Researcher: The binder covers a patch of loops and adjoining helices on a DUF1871 domain-containing protein from Planctomycetaceae, where exposed hydrophobic side chains lie beside acidic ones.

The target sequence is: MKLNIENRKYEFVLRSLHERWDPIGIYSEDAPYDEYARYASGVIKLLELGSQVNEIYDYLFSVETLSIGLKGDPKRTLEFAEWIKDSYSDEFK

The starting 90-residue minibinder is: GTLTYRSKGLSVTVPPDIKDLKVTVKPEGDLNEVDFDVASKSPKSIAEFYRNLRKAAPNGKVLIPYREVDKKGTLHFRFRVIYSDKDLAQ

Computed backbone of the complex, before any changes:
């Protein structure tokens, strides 16, 4: 039972990172969710701790610029951080 | 039919619809730095190549210092793999 909810949380964030965020711009429908899988647990941890939008944003921007090496898109990443915080709360309350 | 790039211990499968592959090898002290410039109309093929690079150097770094979509919808990427021998797949 607990393992099933944790899987649903992981799958929700994994899907969101690929379908809604996708800072590299290479996600396509029916593709496996591999590109951002390693960051999903970090996002879940921040969401479970009740982190503010700016804390989620800071993590995602560091992934985008430091881990992936992109120049970064502050507006797009902030919008996603806002969206995922609201959507995760709605999905798992 | 798969193509495989091999150099400096790095071995990575190149999806068949990757075009204009250009490889630049640059020593960086005790590390290797290899840039792969690629083009494709398929985001799936770019994603597969990115995954193949990460598998080839699982403890190295695979960065994307450049990406662009041109007017014809072609994706142009530069992947930068930074690794030492210990970062390579077995």
């Amino acid at each position: 039972m607990k393992l099933n909810i944790e899987n649903r949380k992981y799958e929700f964030v994994l899907r969101s990172l690929h379908e809604r965020w996708d800072p590299i711009g290479i996600y396509s429908e029916d593709a496996p969710y591999d590109e951002y899988a390693r960051y999903a647990s970090g996002v879940i941890k921040l969401l479970e701790l009740g982190s503010q939008v700016n804390e989620i944003y800071d993590y995602l921007f560091s992934v985008e610029t430091l881990s992936i090496g992109l120049k970064g898109d502050p507006k797009r990443t902030l919008e996603f951080a806002e969206w995922i915080k609201d959507s995760y709360s709605d999905e798992f309350k | 039919g798969t193509l495989t790039y091999r150099s400096k211990g790095l071995s990575v499968t190149v999806p068949p619809d990757i075009k204009d592959l250009k490889v630049t090898v640059k020593p960086e002290g005790d590390l290797n730095e290899v840039d792969f410039d690629v083009a494709s109309k398929s985001p799936k093929s770019i994603a597969e190549f990115y995954r193949n690079l990460r598998k080839a150097a699982p403890n190295g770094k695979v960065l994307i210092p450049y990406r662009e979509v041109d007017k014809k919808g072609t994706l142009h990427f530069r992947f930068r793999v930074i690794y030492s021998d210990k970062d390579l797949a077995q």

How do they meet?

Modeller: The structures are computed, and every verdict on binding comes from a prediction rather than a measurement. The binder's helix lays Pro43, Ile46 and Ala47 against target Ile26, Tyr50 against target Ile24 and Glu35, and Arg51 against target Asp34. Outside the helix, binder Ile64, Arg67 and Phe77 gather around target Ile24. Each round mutates the incumbent, the best binder so far.

Researcher: Does R51H+R67S+F77Y do anything to binding?

Modeller: Yes, it is predicted to weaken it greatly, leaving no reliable complex. Histidine is a poor substitute in Arg51's salt bridge to target Asp34. Serine probably cannot reach the backbone of target Pro23 and Ile24, where Arg67 donates hydrogen bonds, and tyrosine adds a hydroxyl near target Ile24 and Ile26. Any of these could be responsible.

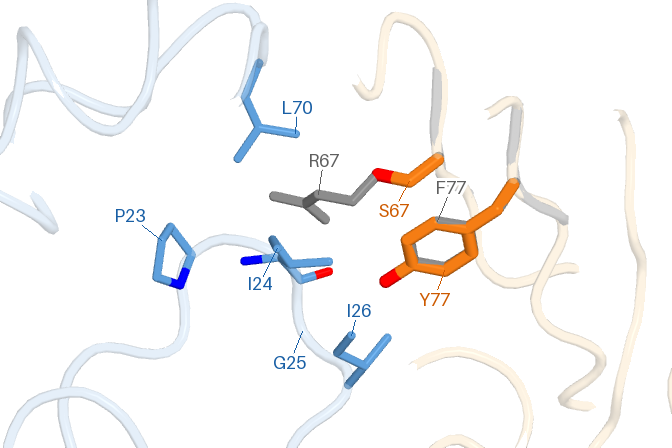
R67S and F77Y are overlaid on the earlier pose near target Pro23, Ile24, Ile26 and Leu70, with old side chains gray, new ones orange and target residues blue. Here and below, any dashes link polar atoms that lie close in one sampled model; the text goes by what most predictions agree on, which may be fewer bonds.

Researcher: Would V62R+I64L+P65Q make the binder hold the target any differently?

Modeller: Yes, far more weakly in the prediction, with its placement uncertain. Binder Val62 and Pro65 only graze the target, but Ile64 nestles against target Ile24, Ile68 and Leu70 and forms a backbone hydrogen bond with Ile68. Altering that side chain and both flanking positions may reshape the loop.

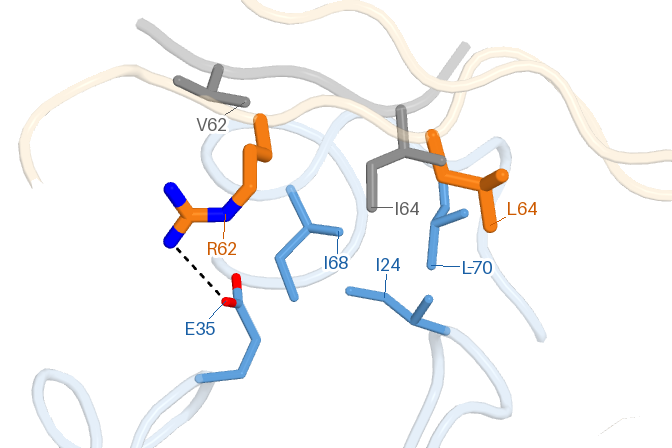
I64L and V62R are shown with target Ile24, Glu35, Ile68 and Leu70.

Researcher: Can A47L+Y50M+R67Y out-bind the incumbent?

Modeller: No, it is predicted to fall far short, without a dependable docking position. Leucine may crowd target Ile26 where Ala47 fits, methionine removes the ring lying against target Ile24 and Glu35, and tyrosine replaces Arg67's flexible, charged hydrogen-bond donor.

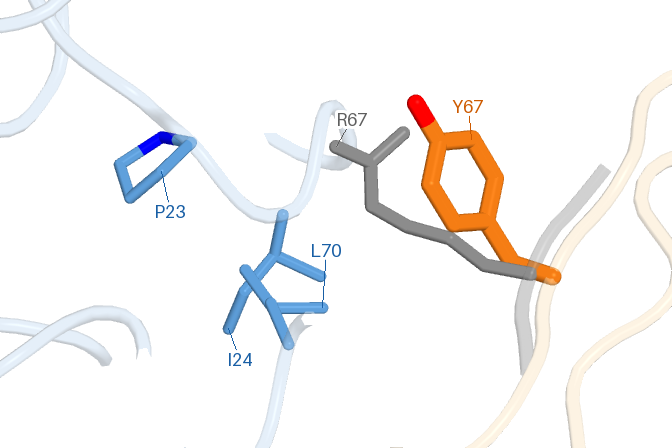
R67Y is overlaid on the earlier pose beside target Pro23, Ile24 and Leu70.

Researcher: Does A47V+R54K+F77Y reduce affinity?

Modeller: Yes, predicted affinity drops sharply, and the arrangement is unresolved. Binder Arg54 only brushes target Asp34 and Glu35, and lysine keeps its charge. I suspect the branched valine or the tyrosine hydroxyl more, since both replace residues touching target Ile26.

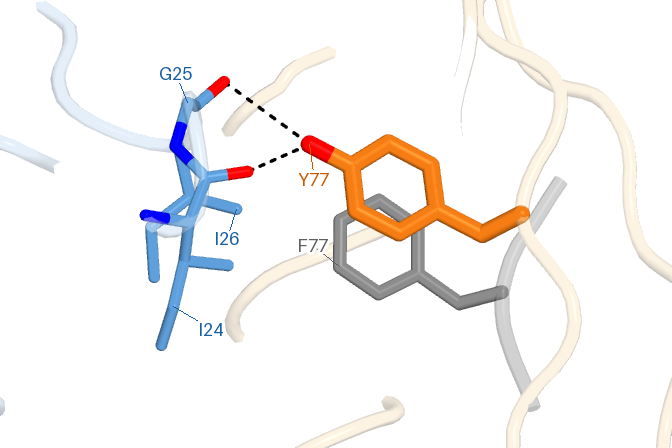
F77Y is shown with target Ile24, Gly25 and Ile26.

Researcher: Is K44E+A47V+V62A+I64T tolerated without loss of affinity?

Modeller: No, much of the predicted affinity goes, and no convincing complex forms. Threonine makes binder position 64 smaller and more polar amid hydrophobic target residues, while Ala47 again grows. Glutamate at binder position 44 could also be repelled by nearby target Glu29 and Asp30.

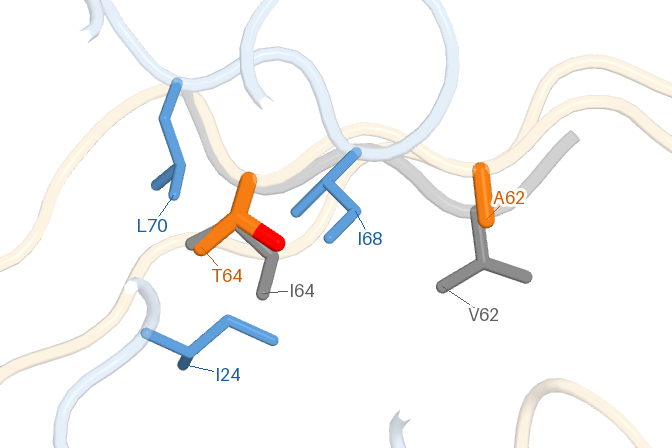
I64T and V62A are overlaid on the earlier pose near target Ile24, Ile68 and Leu70.

Researcher: Does K44E+I46E+R67G+F77M change binding at all?

Modeller: Yes, it is expected to weaken it severely, with no settled binding mode. Glutamate puts a charge where Ile46 touches target Ile26, and hiding a charge from water is costly. Glycine removes Arg67's side chain altogether, and methionine gives up Phe77's flat packing face.

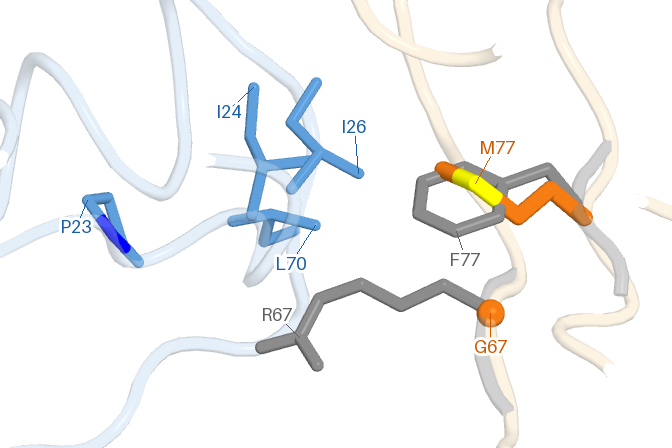
R67G and F77M are overlaid on the earlier pose near target Pro23, Ile24, Ile26 and Leu70.

Researcher: Would Y50W+R67K+F77I bind any differently from the incumbent?

Modeller: Yes, more weakly by prediction, although it still docks. Binder Trp50 keeps tyrosine's contacts and adds target Ile26 and Ile68, while Lys67 retains the hydrogen bond to target Pro23 but loses the one to Ile24. Binder Ile77 scarcely reaches target Ile24, and Arg51 loses its salt bridge to target Asp34. The larger ring's extra contacts apparently do not make up for the losses.

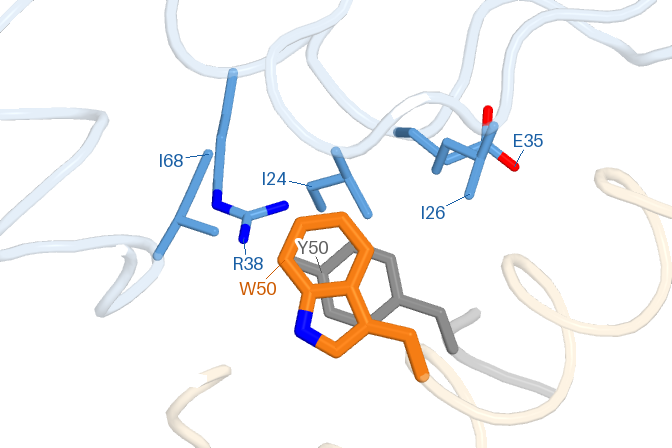
Y50W is shown with target Ile24, Ile26, Glu35, Arg38 and Ile68.

Researcher: Can R51Q+R54Q+L63M+R67N beat the incumbent?

Modeller: No, its predicted binding is far poorer, and its position is unreliable. Binder Arg51 and Arg54 become neutral beside target Asp34 and Glu35, which would cost the salt bridge. Asparagine probably lacks Arg67's reach, and methionine alters Leu63's contact with target Gly69.

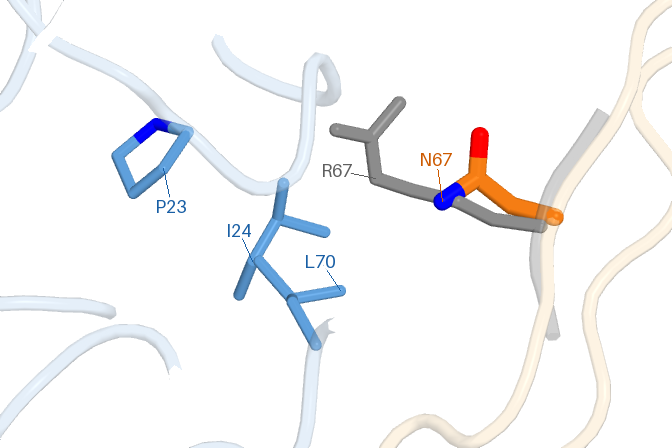
R67N is overlaid on the earlier pose beside target Pro23, Ile24 and Leu70.

Researcher: Does K44E+A47H+Y50R+R54K lower affinity?

Modeller: Yes, computed affinity falls steeply, with no trustworthy structure. Arginine at binder position 50 might seem a good partner for target Glu35, but Tyr50 also covers target Ile24. Histidine also brings bulk and polarity to Ala47's place against target Ile26.

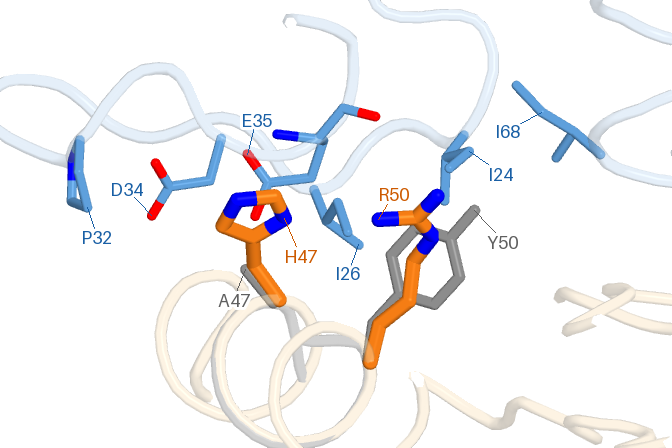
Y50R and A47H are overlaid on the earlier pose near target Ile24, Ile26, Asp34 and Glu35.

Researcher: Is G1N+P43K+K55N tolerated?

Modeller: Yes, and predicted affinity even improves, making this the incumbent. Binder Lys43 lies against target Ile26 as proline did, while positions 1 and 55 make no lasting target contact before or after. Binder Arg54 gains a hydrogen bond to the backbone of target Glu35. A small adjustment of the helix could explain that, but no mutation can be credited alone.

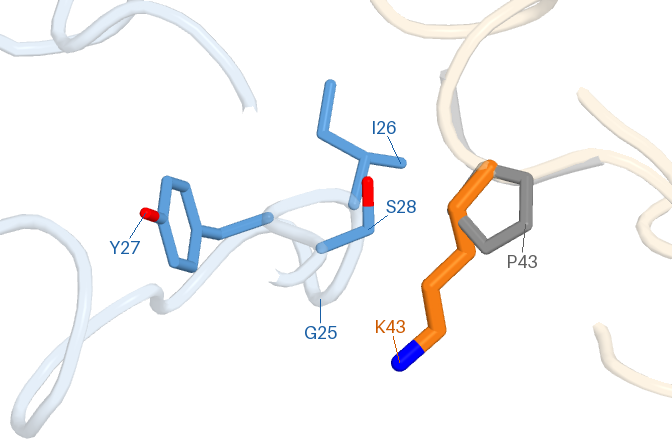
P43K is shown with target Gly25, Ile26, Tyr27 and Ser28.

Researcher: Does I46M+N52S+R67K+T74V do anything to binding?

Modeller: Yes, it is predicted to strengthen it, so these mutations join the incumbent. Binder Met46 keeps the contact with target Ile26, which Tyr50 now also reaches. Binder Lys67 still rests on target Ile24 and Leu70, but without arginine's hydrogen bonds. Binder Arg54 loses its new hydrogen bond, Lys44 loses contact with target Ser28, and positions 52 and 74 have no stable target partner. Better hydrophobic packing may outweigh the losses, though the contacts don't settle it.

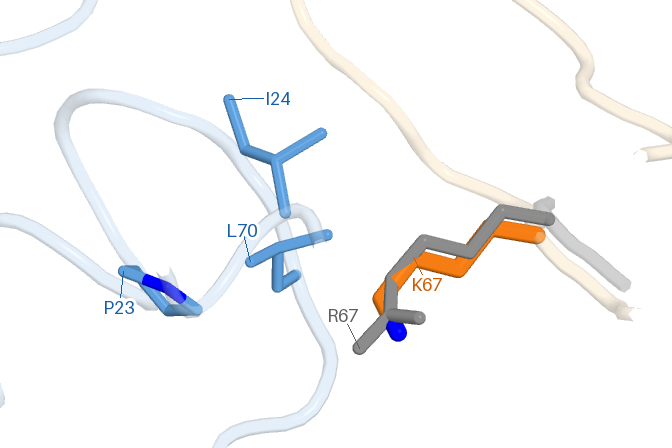
R67K is shown with target Pro23, Ile24 and Leu70.

Researcher: Would K26R+A39S+Y66D bind any differently?

Modeller: No, the prediction is essentially the same, and the incumbent stays. None of these binder strand positions has a persistent target contact beforehand. Afterwards Asp66 just skims target Lys71, and those opposite charges bring no evident gain.

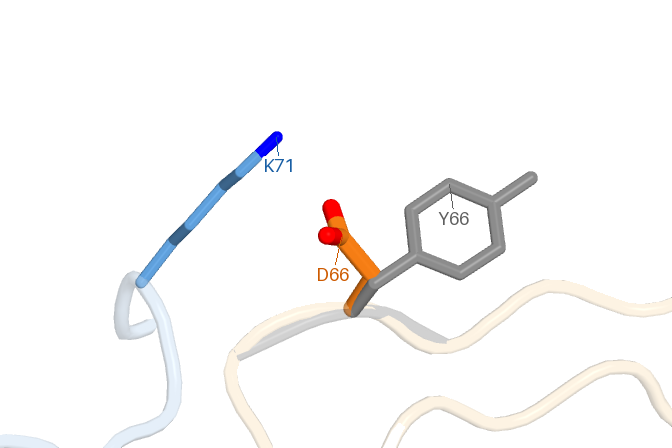
Y66D is shown with target Lys71.

Researcher: Can Y50F+R54Q+L63G+F77Y out-bind the incumbent?

Modeller: No, it is predicted to fall well short by a large margin, with no credible docking. Glutamine might relieve repulsion between binder Arg54 and target Arg38. However, glycine removes Leu63's packing against target Gly69 and may loosen the backbone beside binder Ile64. Binder position 50 also loses a hydroxyl near target Glu35, while position 77 gains one in hydrophobic surroundings.

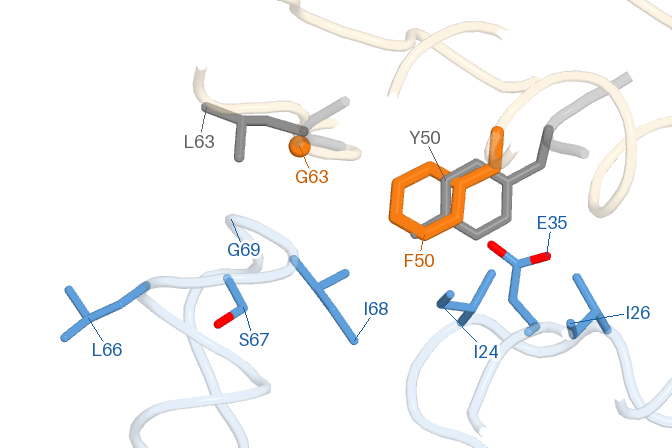
Y50F and L63G are shown with target Ile24, Ile26, Glu35, Ile68 and Gly69.

Researcher: Does K43Y+M46I+I64M+F77S reduce affinity?

Modeller: Yes, predicted affinity is much lower, and the binder's placement is doubtful. Serine probably leaves a gap where Phe77 covers target Ile24 and Ile26, and methionine changes the shape of the Ile64 contact. Isoleucine at binder position 46 docks in earlier designs, so it seems unlikely to explain this alone.

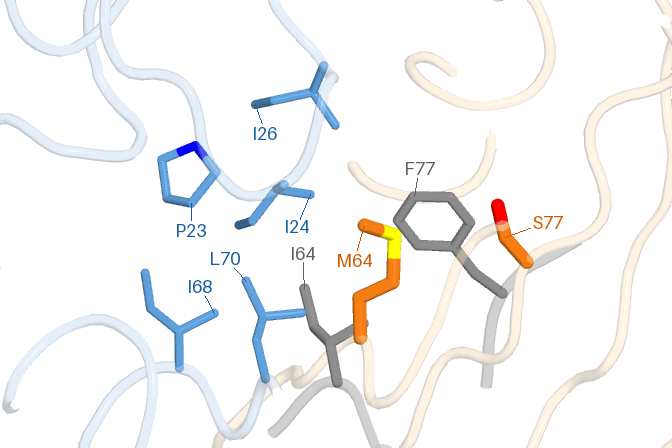
I64M and F77S are shown with target Pro23, Ile24, Ile26, Ile68 and Leu70.

Researcher: Is A47L+K67E+F77Q tolerated without losing affinity?

Modeller: No, the predicted loss is large, with no well-defined complex. Glutamate is shorter than Lys67 and cannot donate hydrogen bonds to the target's nearby backbone carbonyls. Glutamine makes the Phe77 site polar, and leucine may again crowd target Ile26.

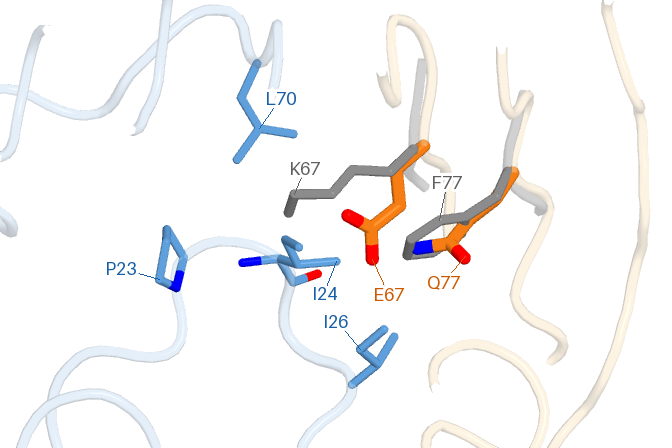
K67E and F77Q are overlaid on the earlier pose near target Pro23, Ile24, Ile26 and Leu70.

Researcher: Does R51F+R54Q+I64P+K67E affect binding?

Modeller: Yes, modelled binding is far weaker, and the geometry is uncertain. In the incumbent, Arg51 forms salt bridges with target Asp34 and Glu35, which phenylalanine cannot do. Proline lacks a backbone NH and restricts the chain, so it may disrupt binder Ile64's hydrogen bond with target Ile68.

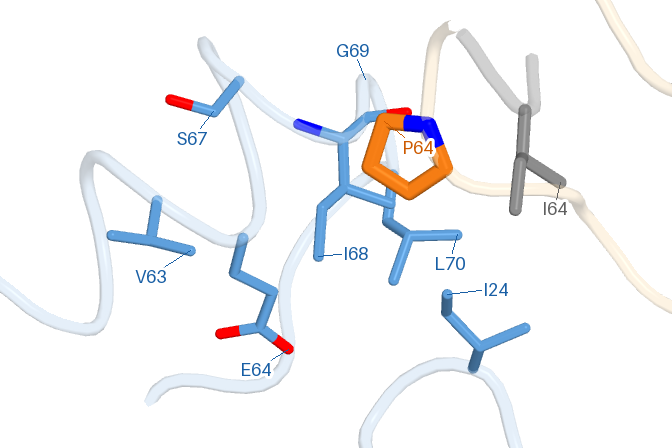
I64P is overlaid on the earlier pose near target Ile24, Ile68, Gly69 and Leu70.

Researcher: Would R51A+I64K+K67A bind any differently from the incumbent?

Modeller: Yes, much more weakly in the prediction, with no dependable fit. The alanines remove Arg51's charge and most of Lys67's reach toward target Ile24 and Leu70. Lysine brings a charge into Ile64's hydrophobic site, so several parts of the interface probably suffer together.

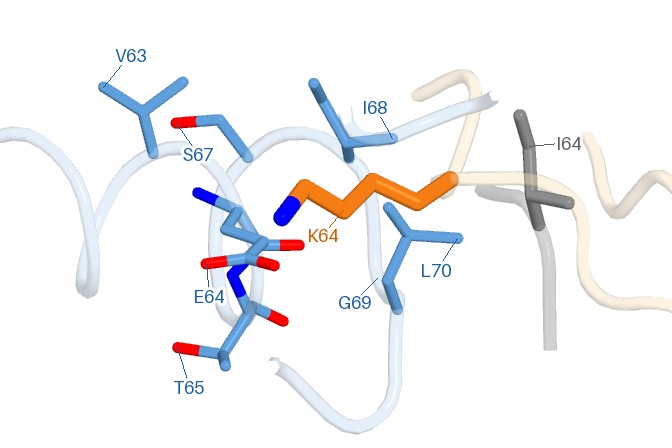
I64K is overlaid on the earlier pose near target Glu64, Ser67, Ile68 and Leu70.

Researcher: Can M46I+A47G+Y83F out-bind the incumbent?

Modeller: No, it docks but is predicted to fall short. Binder Ile46 still touches target Ile26, whereas Gly47 only grazes it, and position 83 has no regular target contact. Binder Lys43 and Arg51 gain contacts with target Gly25 and Pro32, respectively. Losing alanine's methyl may cost packing and helix stability, though undoing I46M could also matter.

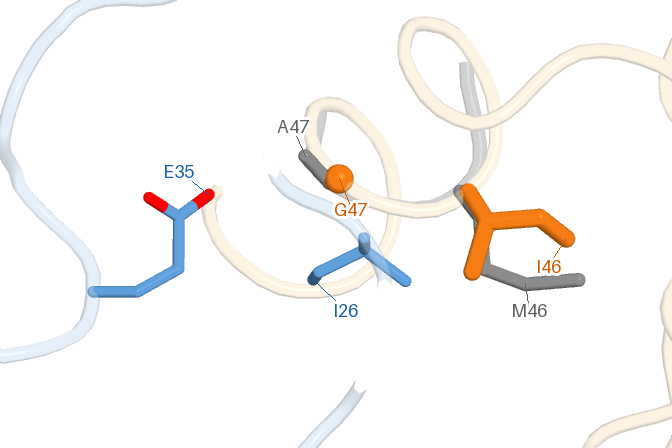
A47G and M46I are shown with target Ile26 and Glu35.

Researcher: Which design comes out best overall?

Modeller: The one carrying G1N+P43K+I46M+N52S+K55N+R67K+T74V. It is predicted to bind far better than the start, with a confidently modelled interface.

Its sequence is: NTLTYRSKGLSVTVPPDIKDLKVTVKPEGDLNEVDFDVASKSKKSMAEFYRSLRNAAPNGKVLIPYKEVDKKGVLHFRFRVIYSDKDLAQ

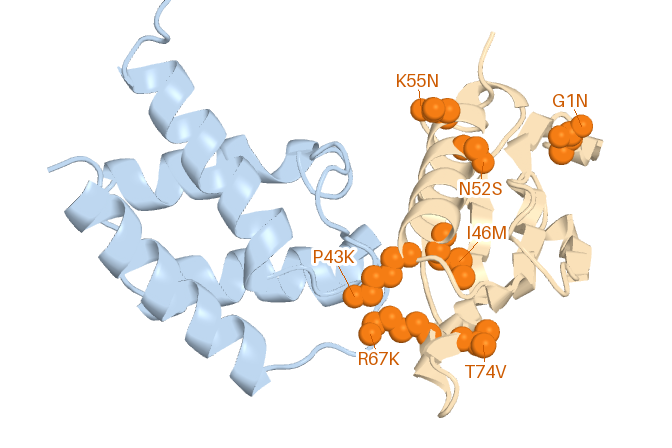
The whole final complex is shown with the target pale blue, the binder pale orange and side chains that differ from the start as orange spheres.

Researcher: What does this target want from a binder?

Modeller: The predictions favor close hydrophobic cover for target Ile24 and Ile26, with positive charge beside target Asp34 and Glu35. On the binder, that means a small alanine at 47, a hydrophobic residue such as methionine at 46, and aromatic Tyr50 and Phe77, with lysine accommodated at 43. Binder Arg51 supplies the salt bridges, while Leu63 and Ile64 hold the target stretch from Ile68 to Leu70 through packing and a backbone hydrogen bond. Binder position 67 suits a long, basic side chain, and lysine can serve without arginine's hydrogen bonds.

The predictions argue against enlarging or removing the side chain at binder position 47, putting polar groups at 46, 64 or 77, neutralizing 51, and making 67 short or acidic. Because the mutations come in groups, each of these preferences remains an inference.